# Changing an antibody against the ubiquitin-like domain of ZK688.5

The starting design is an antibody Fv that sits across a strand face and neighboring loops of the ubiquitin-like domain of ZK688.5, an uncharacterized Caenorhabditis elegans protein. Every structure here is computed, not measured, and so is each effect, which comes from comparing predicted interfaces.

Target: IRVTLKTLDDREATVTIGLQDTIQSLIDLGRREMNIQSGFQRVIAGGRVLNSTQTVQAAGISDGQTVHLVDRGPSG

Starting design: VH: QVQLVQSGAEMKKPGASVKVSCKASGYTFTDSVMHWVRQAPGQGLEWMGWIFIEYDITNYAQKFQDWVTMTRDTSINTAYMELRLRSDDTAVYYCARGLSSENGGNLADWGQGTLVTVSS VL: DIQMTQSPSFLSASVGDRVTITCRASQGVNDRLAWYQQKPGKAPKLLIYAASSLQRGVPSRFGGSGSGTEFTLTISSLQPEDFATYYCQQNFSTPSTFGPGTKVEIK

The two are predicted to dock like this:
Amino acid sequence: IRVTLKTLDDREATVTIGLQDTIQSLIDLGRREMNIQSGFQRVIAGGRVLNSTQTVQAAGISDGQTVHLVDRGPSG
Amino acid sequence: QVQLVQSGAEMKKPGASVKVSCKASGYTFTDSVMHWVRQAPGQGLEWMGWIFIEYDITNYAQKFQDWVTMTRDTSINTAYMELRLRSDDTAVYYCARGLSSENGGNLADWGQGTLVTVSS
Amino acid sequence: DIQMTQSPSFLSASVGDRVTITCRASQGVNDRLAWYQQKPGKAPKLLIYAASSLQRGVPSRFGGSGSGTEFTLTISSLQPEDFATYYCQQNFSTPSTFGPGTKVEIK
């Protein structure tokens, strides 16, 4: 499926990812495609924070959906 | 106790905009996602979008993309929904709180609703 | 988009009846389905989340079941205060969508 990755500073990239790939793989793709060196603390889609170990399919991500990569998480 | 208190009813003409406020209390405002849902007279519920309060991230249903803007002011614990109105936008507009957790998206707390009437 | 349907659209029942309302999703939504009750002039009230979990403060006569594409809301013994319209909502995939509603009326 195609997913648009977006950061808080409005960088974005559209990537292709498999339904059985993990959310962590999506994060890794986003860092590479947008040449970002910082780690992302949270991944947000569908109004919720996603677990990085889920598959794309299990997380409910649809073709063409926007997924937000956030480099600020709770400090705890 | 969670409360969401919305601004009062509005009467508008097509082409005008309305900005509905939703003041939150009884919880940590930034730990939540605020959803907006409308209901035309005699009709069912229609989801419009959400705003992730902590990060000011918005997501709108495609039908409302380019027509709605959702914002918030964390200093006064208030969310806003602004809509550029067409004649078929008469509805009650609700704010509803969802949690940001993995099990989020359930709308446990609702505002009382704001009637927006659009008349030519 | 995931389309939600409900059956029946209308239901006439007596106090004490067992009531079952069905919700169907056009695609699998796992267990990310909620049920709401709405009375005239009032905001919806969450009854069931995660398909079968009872929201705090909701009477135990309400129960939810199902997964994937087919879900039910059951009221085991209908009370006078249960006459309302009931909506399902999927919150699995964006955009979140509601069913068209089931109105439960007094017979």
């Amino acid at each position: 499926i195609r997913v648009t990755l977006k950061t808080l500073d409005d960088r974005e990239a559209t990537v292709t990812i498999g339904l059985q790939d993990t959310i962590q793989s999506l994060i890794d793709l986003g860092r590479r495609e947008m040449n970002i060196q910082s780690g992302f603390q949270r991944v947000i889609a569908g109004g919720r924070v996603l677990n990085s170990t889920q598959t794309v399919q299990a997380a409910g991500i649809s073709d063409g959906q926007t997924v937000h990569l956030v480099d600020r998480g709770p400090s705890g | 106790q969670v409360q969401l208190v919305q601004s009062g009813a509005e009467m508008k003409k097509p082409g005008a905009s309305v900005k509905v406020s939703c003041k939150a209390s009884g919880y940590t405002f930034t730990d939540s996602v605020m959803h907006w849902v409308r209901q035309a007279p005699g009709q069912g519920l229609e989801w419009m979008g959400w705003i992730f309060i902590e990060y000011d991230i918005t997501n709108y249903a495609q039908k409302f993309q380019d027509w709605v803007t959702m914002t918030r002011d964390t200093s006064i614990n208030t969310a806003y929904m602004e809509l550029r109105l067409r004649s078929d936008d008469t509805a009650v507009y609700y704010c509803a709180r969802g949690l940001s957790s993995e099990n989020g998206g359930n709308l446990a707390d609702w505002g009382q609703g704001t009637l927006v009437t659009v008349s030519s | 988009d995931i389309q939600m349907t409900q059956s029946p659209s209308f239901l006439s029942a007596s106090v004490g009846d067992r009531v079952t309302i069905t919700c169907r999703a056009s695609q699998g939504v796992n267990d990310r389905l909620a049920w709401y009750q709405q009375k005239p002039g009032k905001a919806p009230k969450l009854l069931i989340y995660a398909a079968s979990s009872l929201q705090r403060g909701v009477p135990s006569r309400f129960g939810g079941s199902g997964s994937g594409t087919e879900f039910t809301l059951t009221i085991s013994s209908l009370q006078p205060e249960d006459f309302a319209t009931y909506y399902c909502q999927q919150n699995f995939s964006t955009p979140s969508t509601f069913g068209p509603g089931t109105k439960v009326e007094i017979k």

Binder residues carry H: for the heavy chain or L: for the light chain, and target residues have no prefix. Numbering is sequential along each chain.

CDR-H2 covers a largely hydrophobic patch formed by Leu8, Ile44, His68 and Val70. Next to it, the target loop from Gly46 to Val49 meets both antibody chains, with Arg48 facing the light chain.

## Histidine in place of H:Val33

The histidine variant looks like a worse predicted binder than the running best, which for now is the starting design. Valine rests against Gly47, and with histidine the complex has no dependable pose. Glycine lets a partner come right up to the backbone, so a larger, polar ring probably lacks room.

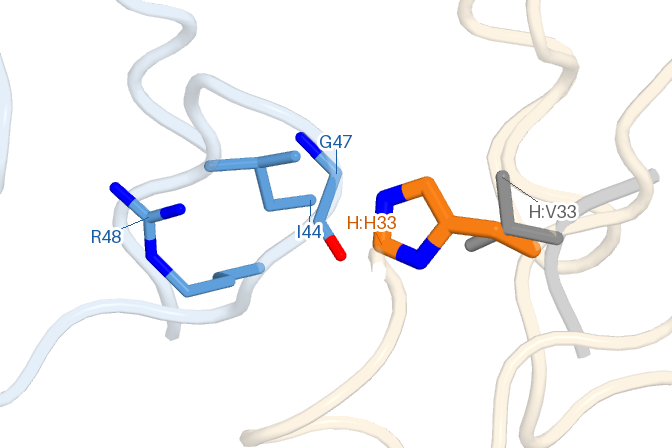
Histidine in place of H:Val33 near Ile44, Gly47 and Arg48, with the old side chain gray, the new one orange and target residues blue. These views use one predicted model apiece and draw its polar contacts as dashes; only those that persist from model to model count as bonds in the text.

## Leucine in place of L:Phe92

My guess from the prediction is that leucine weakens binding. Phenylalanine lies against Gly60 while its backbone hydrogen-bonds to Arg48, and the variant cannot be placed with confidence. A flat ring may cover the glycine better than a branched chain does.

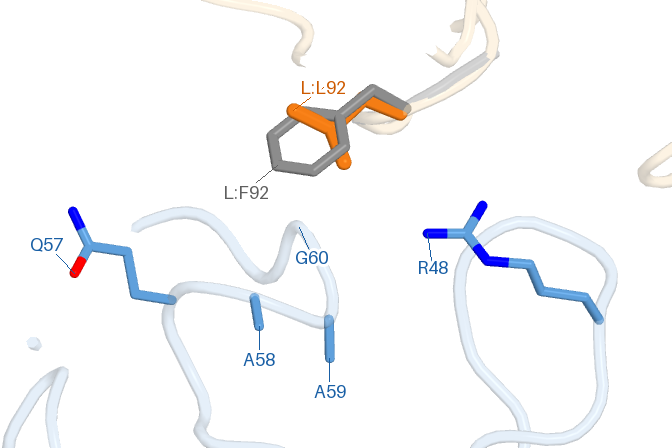
Leucine in place of L:Phe92, laid onto the earlier pose near Arg48 and Gln57 through Gly60.

## Leucine in place of H:Phe52

Honestly, this mutant looks like a big step backward in predicted binding. The ring spans Ile44, Gly47 and Val49, and without it the pose is uncertain. Leucine is hydrophobic too, so the site seems to need the ring's breadth as well.

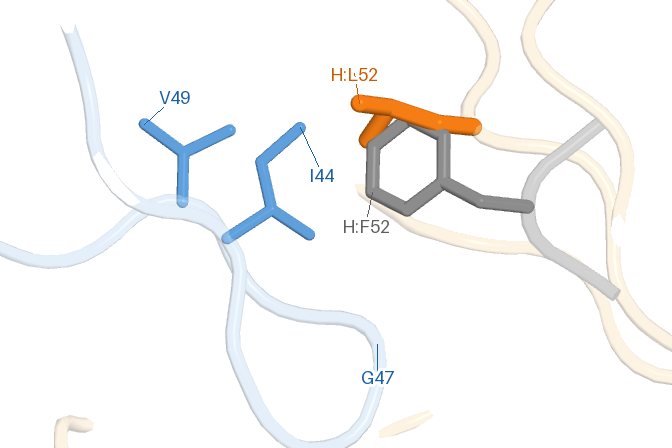
Leucine in place of H:Phe52, beside Ile44, Gly47 and Val49.

## Histidine in place of H:Ser101, asparagine in place of L:Thr94

This variant looks like a better predicted binder, and it becomes the running best with both changes. Histidine only grazes Arg48 and Val49, as serine does. Asparagine settles against Gly46, where threonine merely brushes Gly46 and Gln65. That closer fit could explain the gain, but neither change is tested alone.

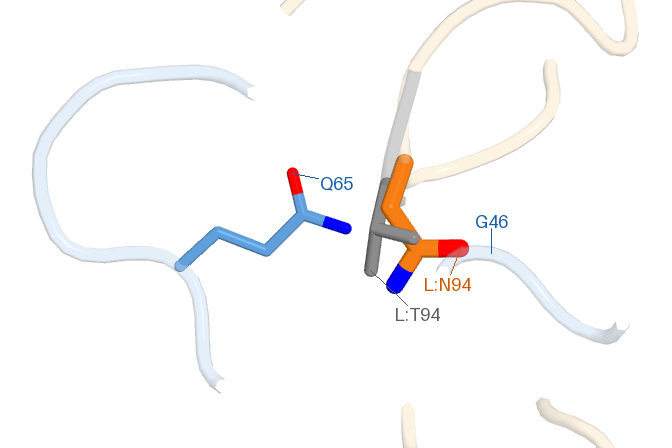
Asparagine in place of L:Thr94, near Gly46 and Gln65.

## Aspartate in place of H:Phe52, tyrosine in place of H:Ile57

My guess is that this pair sharply weakens predicted binding. In the running best, phenylalanine contacts Ile44, Arg48 and Val49, and isoleucine contacts Leu8 and His68. The variant finds no reliable pose. A charge against hydrophobic residues is probably costly, though the bulkier tyrosine may contribute too.

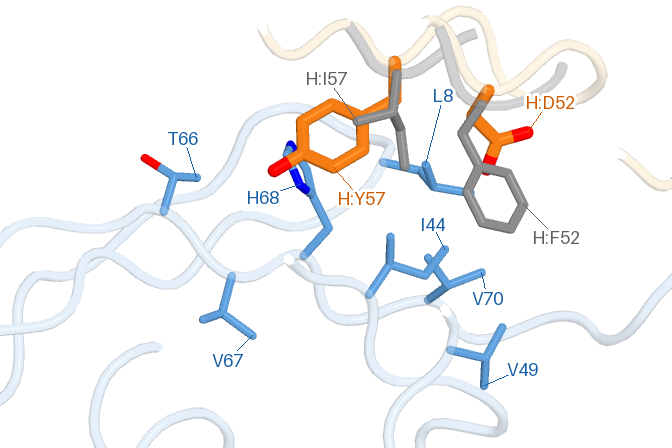
Aspartate in place of H:Phe52 and tyrosine in place of H:Ile57, laid onto the earlier pose near Leu8, Ile44, Val49, His68 and Val70.

## Aspartate in place of H:Ser100

Honestly, the aspartate mutant looks like a wash in the prediction, so serine stays. Serine makes a backbone-to-backbone hydrogen bond with Val49, whereas aspartate keeps no consistent contact. Meanwhile L:Ser93 recovers a hydrogen bond to Ser62 seen in the starting design, which may offset the loss.

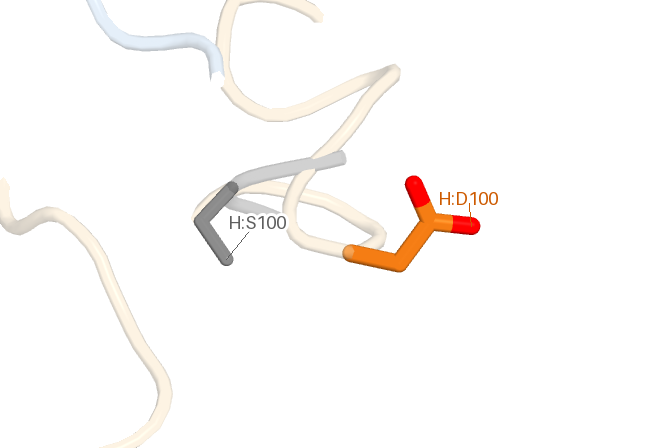
Aspartate in place of H:Ser100, with the old binder laid onto the new pose and no target residue close enough to draw.

## Threonine in place of H:Ile57, arginine in place of H:Ser100

This variant looks like a far worse predicted binder than the running best. Isoleucine's contacts with Leu8 and His68 and serine's backbone bond to Val49 give way to an unresolved pose. Threonine offers less hydrophobic surface, and arginine adds positive charge near Arg48. Either could be responsible.

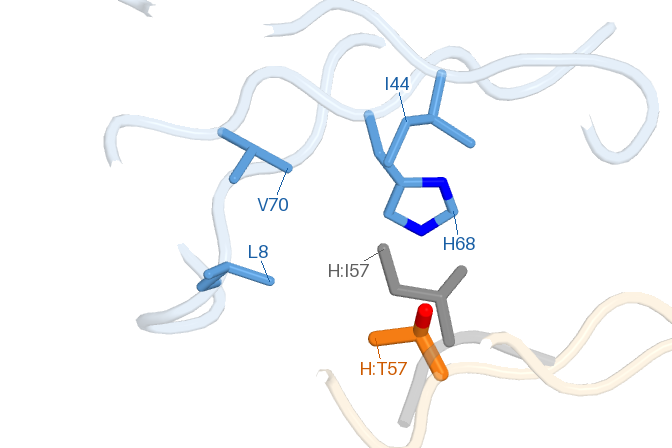
Threonine in place of H:Ile57, laid onto the earlier pose near Leu8, Ile44, His68 and Val70.

## Glutamate in place of L:Arg32

My guess from the modelled complex is that glutamate greatly weakens binding. Arginine leans on Arg48 despite their like charges, and glutamate forms a salt bridge with it instead. But hydrogen bonds disappear elsewhere: H:Glu54 to Ser75, H:Tyr55 to the Gly73 backbone, and the L:Phe92 backbone to Arg48. The attractive charge pair seems to come at the expense of the wider fit.

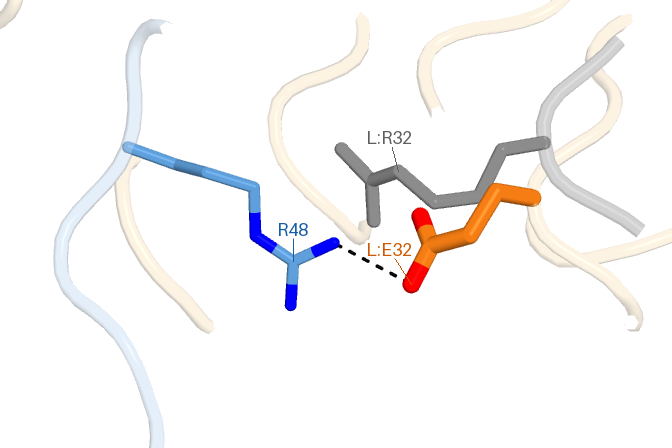
Glutamate in place of L:Arg32, beside Arg48.

## Isoleucine in place of H:Leu99, methionine in place of L:Phe92

Honestly, this mutant looks like a step backward for predicted binding. Leucine's faint contact with Gly47 does not persist with isoleucine. Methionine only skims Gly60 and Ser62, without phenylalanine's packing or backbone bond to Arg48, and H:Tyr55 stops packing against Arg42. This fits a preference for a ring at L:92, although the two changes cannot be separated.

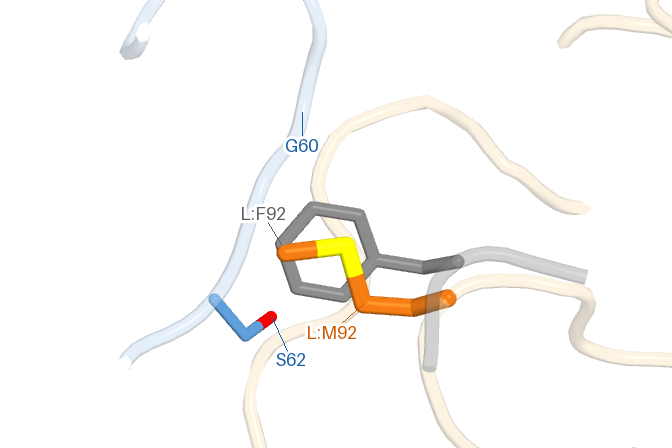
Methionine in place of L:Phe92 near Gly60 and Ser62, with the old binder laid onto the new pose.

## Tyrosine in place of L:Ser93

The tyrosine variant looks like a better predicted binder and takes over as the running best. Serine at this stage only brushes Gly60 and Ser62, while tyrosine lies against Gly60. Elsewhere, H:Phe52 regains Gly47, H:Glu102 gains hydrogen bonds to Arg48 and the Asn51 backbone, and L:Arg32 stops packing against Arg48. Covering the glycine with a ring may help both chains seat.

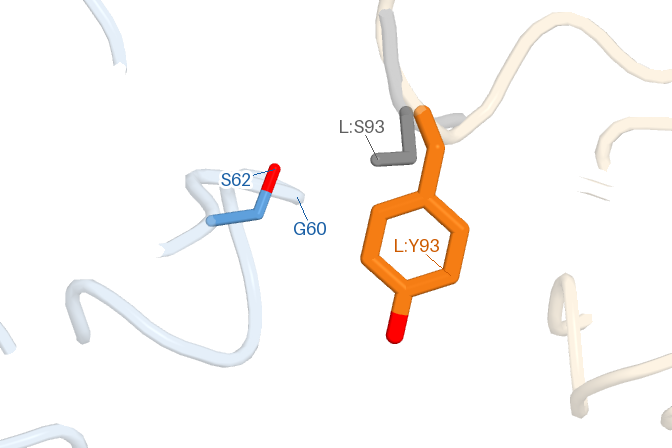
Tyrosine in place of L:Ser93, near Gly60 and Ser62.

## Leucine in place of H:Val33, glutamine in place of H:Gly104

My guess is that these changes cut predicted binding substantially. Leucine keeps valine's contact with Gly47, and glutamine grazes Gly47 where glycine grazes Arg48. However, H:Phe52 loses Gly47, and H:Glu54 loses its packing on Pro74 and its bond to the Ser75 backbone. Extra bulk at either position may nudge CDR-H2 out of place.

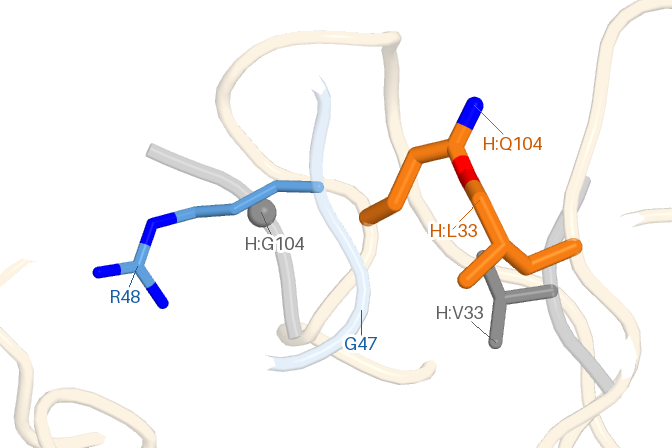
Leucine in place of H:Val33 and glutamine in place of H:Gly104, near Gly47 and Arg48.

## Asparagine in place of H:Phe52, proline in place of H:Tyr55

Honestly, this mutant looks like a major setback in the prediction. Phenylalanine covers Ile44, Gly47 and Val49. Tyrosine lies against Leu8, Arg42, Ile44, Val70 and Arg72, and hydrogen-bonds to Arg42 and the backbone of Arg72 and Gly73. With both rings gone, no convincing pose emerges. The lost surface is a likely cause, and proline may also distort the loop.

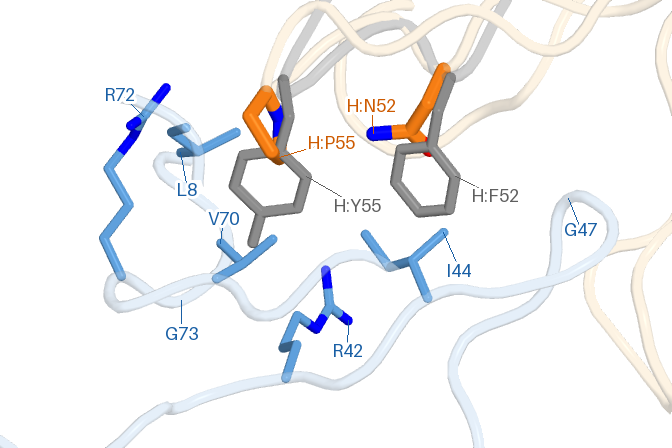
Asparagine in place of H:Phe52 and proline in place of H:Tyr55, laid onto the earlier pose near Leu8, Arg42, Ile44, Gly47, Val70 and Arg72.

## Tyrosine in place of H:Glu54 and of H:Gly104

The double tyrosine variant looks like a much worse predicted binder than the running best. Glutamate rests on Pro74 and Ser75 and hydrogen-bonds to the serine's side chain and backbone, while glycine just reaches Arg48. The variant's placement is uncertain, perhaps through lost hydrogen bonds, crowding at the former glycine, or both.

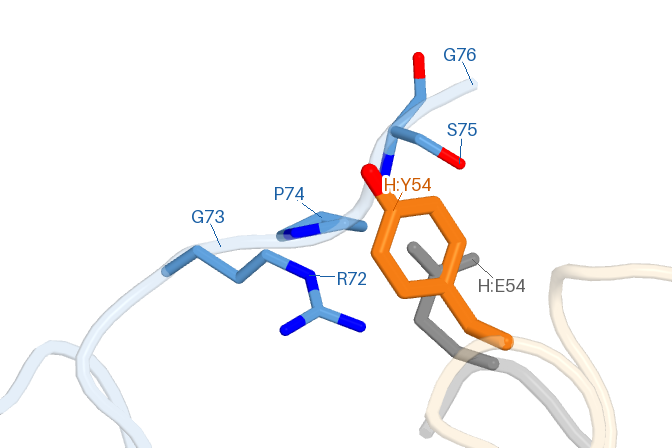
Tyrosine in place of H:Glu54, laid onto the earlier pose near Arg72 through Gly76.

## Phenylalanine in place of H:Ile57

My guess from the prediction is that phenylalanine weakens binding a great deal. It keeps isoleucine's contacts with Leu8 and His68 and adds Ile44 and Val70. Yet H:Glu54 loses its packing on Pro74 and its hydrogen bonds to Ser75. The ring may shift the loop, buying local contact at its neighbor's expense.

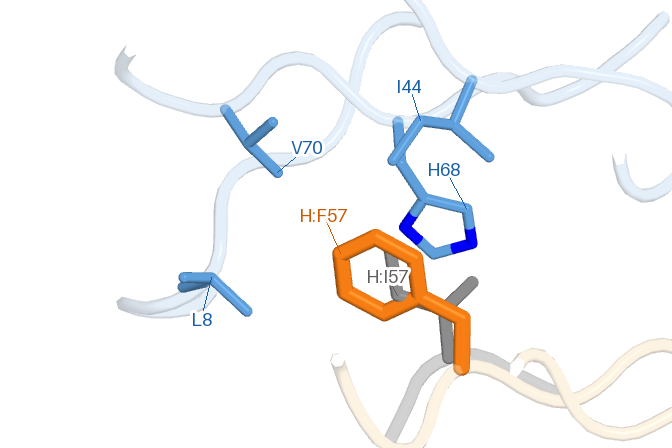
Phenylalanine in place of H:Ile57, among Leu8, Ile44, His68 and Val70.

## Histidine in place of H:Glu54

Honestly, the histidine mutant looks like a long step backward in predicted binding. Glutamate's hold on Pro74 and Ser75 gives way to a pose too uncertain to read. This change comes alone, so it points to glutamate itself, whose carboxylate probably accepts hydrogen bonds from Ser75 in a way a ring cannot copy.

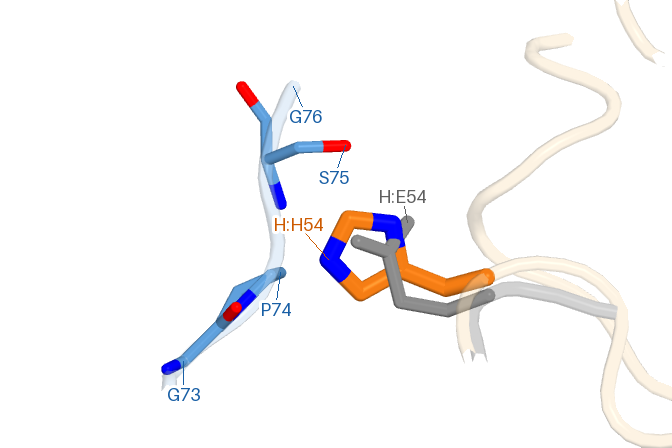
Histidine in place of H:Glu54, laid onto the earlier pose near Gly73 through Gly76.

## Methionine in place of H:Tyr55, glutamine in place of L:Arg32

This variant looks like a far poorer predicted binder than the running best, and it adopts a different pose. Methionine still meets Arg42, Val70 and Arg72, but lacks tyrosine's hydrogen bonds and its reach to Leu8 and Ile44. Glutamine, free of arginine's like-charge pairing with Arg48, bonds to the Gly60 backbone and rests on Gln65. Either change could drive the rearrangement.

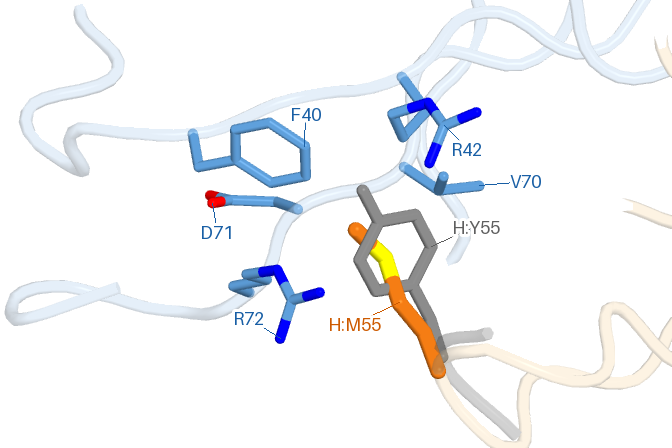
Methionine in place of H:Tyr55 near Arg42, Val70 and Arg72, with the old binder laid onto the new pose.

## Glycine in place of H:Glu102

My guess is that glycine weakens predicted binding. Glutamate's backbone hydrogen-bonds to Arg48 and the Val49 backbone, and the residue also rests on Asn51 and bonds to its backbone. Glycine holds none of these steadily. Even the backbone bonds go, which suggests that added flexibility loosens CDR-H3.

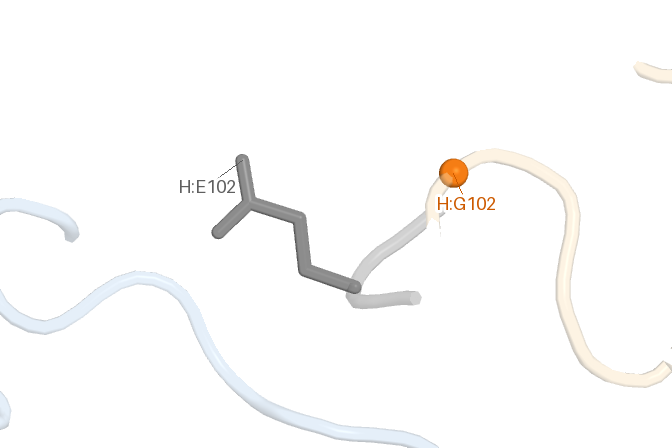
Glycine in place of H:Glu102, with the old binder laid onto the new pose and no target residue close enough to draw.

## Arginine in place of H:Trp50, asparagine in place of L:Tyr93

Honestly, this mutant looks like a severe step backward in the prediction. Tryptophan covers Gly46 and Gly47, tyrosine covers Gly60, and the variant has no trustworthy pose. Both changes swap a broad ring for a polar side chain, which probably suits these bare surfaces poorly, though their shares are unknown.

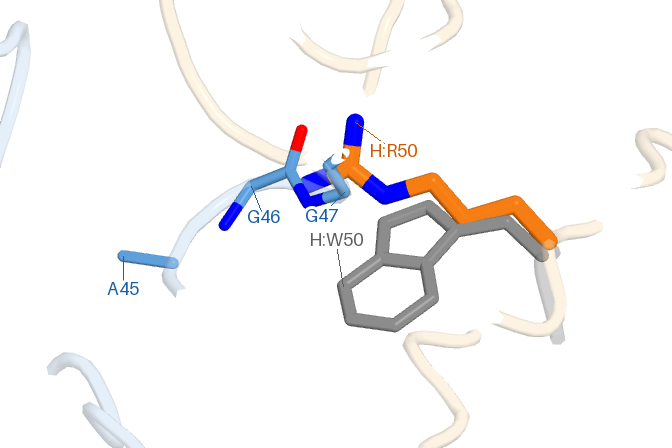
Arginine in place of H:Trp50, laid onto the earlier pose near Ala45, Gly46 and Gly47.

## What this target wants from a binder

The best design carries histidine in place of H:Ser101, tyrosine in place of L:Ser93 and asparagine in place of L:Thr94. It is predicted to bind far better than the starting design, with moderate confidence in its interface.

Final design: VH: QVQLVQSGAEMKKPGASVKVSCKASGYTFTDSVMHWVRQAPGQGLEWMGWIFIEYDITNYAQKFQDWVTMTRDTSINTAYMELRLRSDDTAVYYCARGLSHENGGNLADWGQGTLVTVSS VL: DIQMTQSPSFLSASVGDRVTITCRASQGVNDRLAWYQQKPGKAPKLLIYAASSLQRGVPSRFGGSGSGTEFTLTISSLQPEDFATYYCQQNFYNPSTFGPGTKVEIK

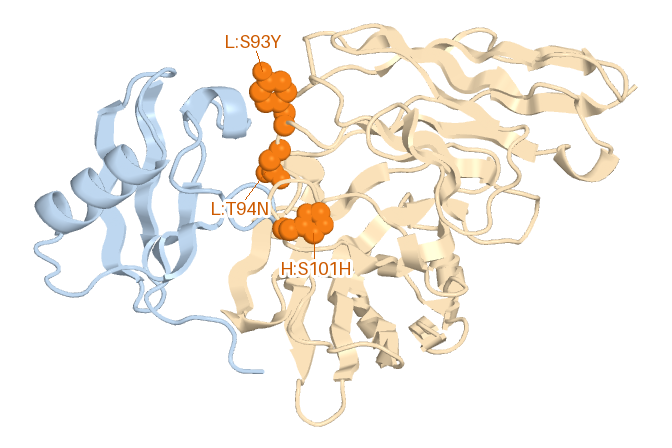
The whole final complex, with the target pale blue, the binder pale orange and the side chains that differ from the start as orange spheres.

The predictions favor aromatic rings over the target's hydrophobic patch and exposed glycines: H:Phe52 on Ile44, Gly47 and Val49, and L:Phe92 and L:Tyr93 on Gly60. H:Trp50 on Gly46 and Gly47 and H:Tyr55 between Leu8 and Arg72 fit the pattern, though neither is changed alone. Beside these rings, the predictions favor compact hydrophobic side chains, valine at H:33 and isoleucine at H:57.

For polar contacts, they favor glutamate at H:54 to hold Ser75 and glutamate at H:102 along Arg48, Val49 and Asn51. H:His101 and L:Asn94 are supported only as a pair, and H:100 tolerates aspartate.

The predictions argue against removing the rings, enlarging H:33 or H:57, or putting glycine at H:102. They also favor keeping L:Arg32 despite its like-charged neighbor Arg48. On this target, a new salt bridge or extra packing seems to be a poor trade when it disturbs the contacts already in place.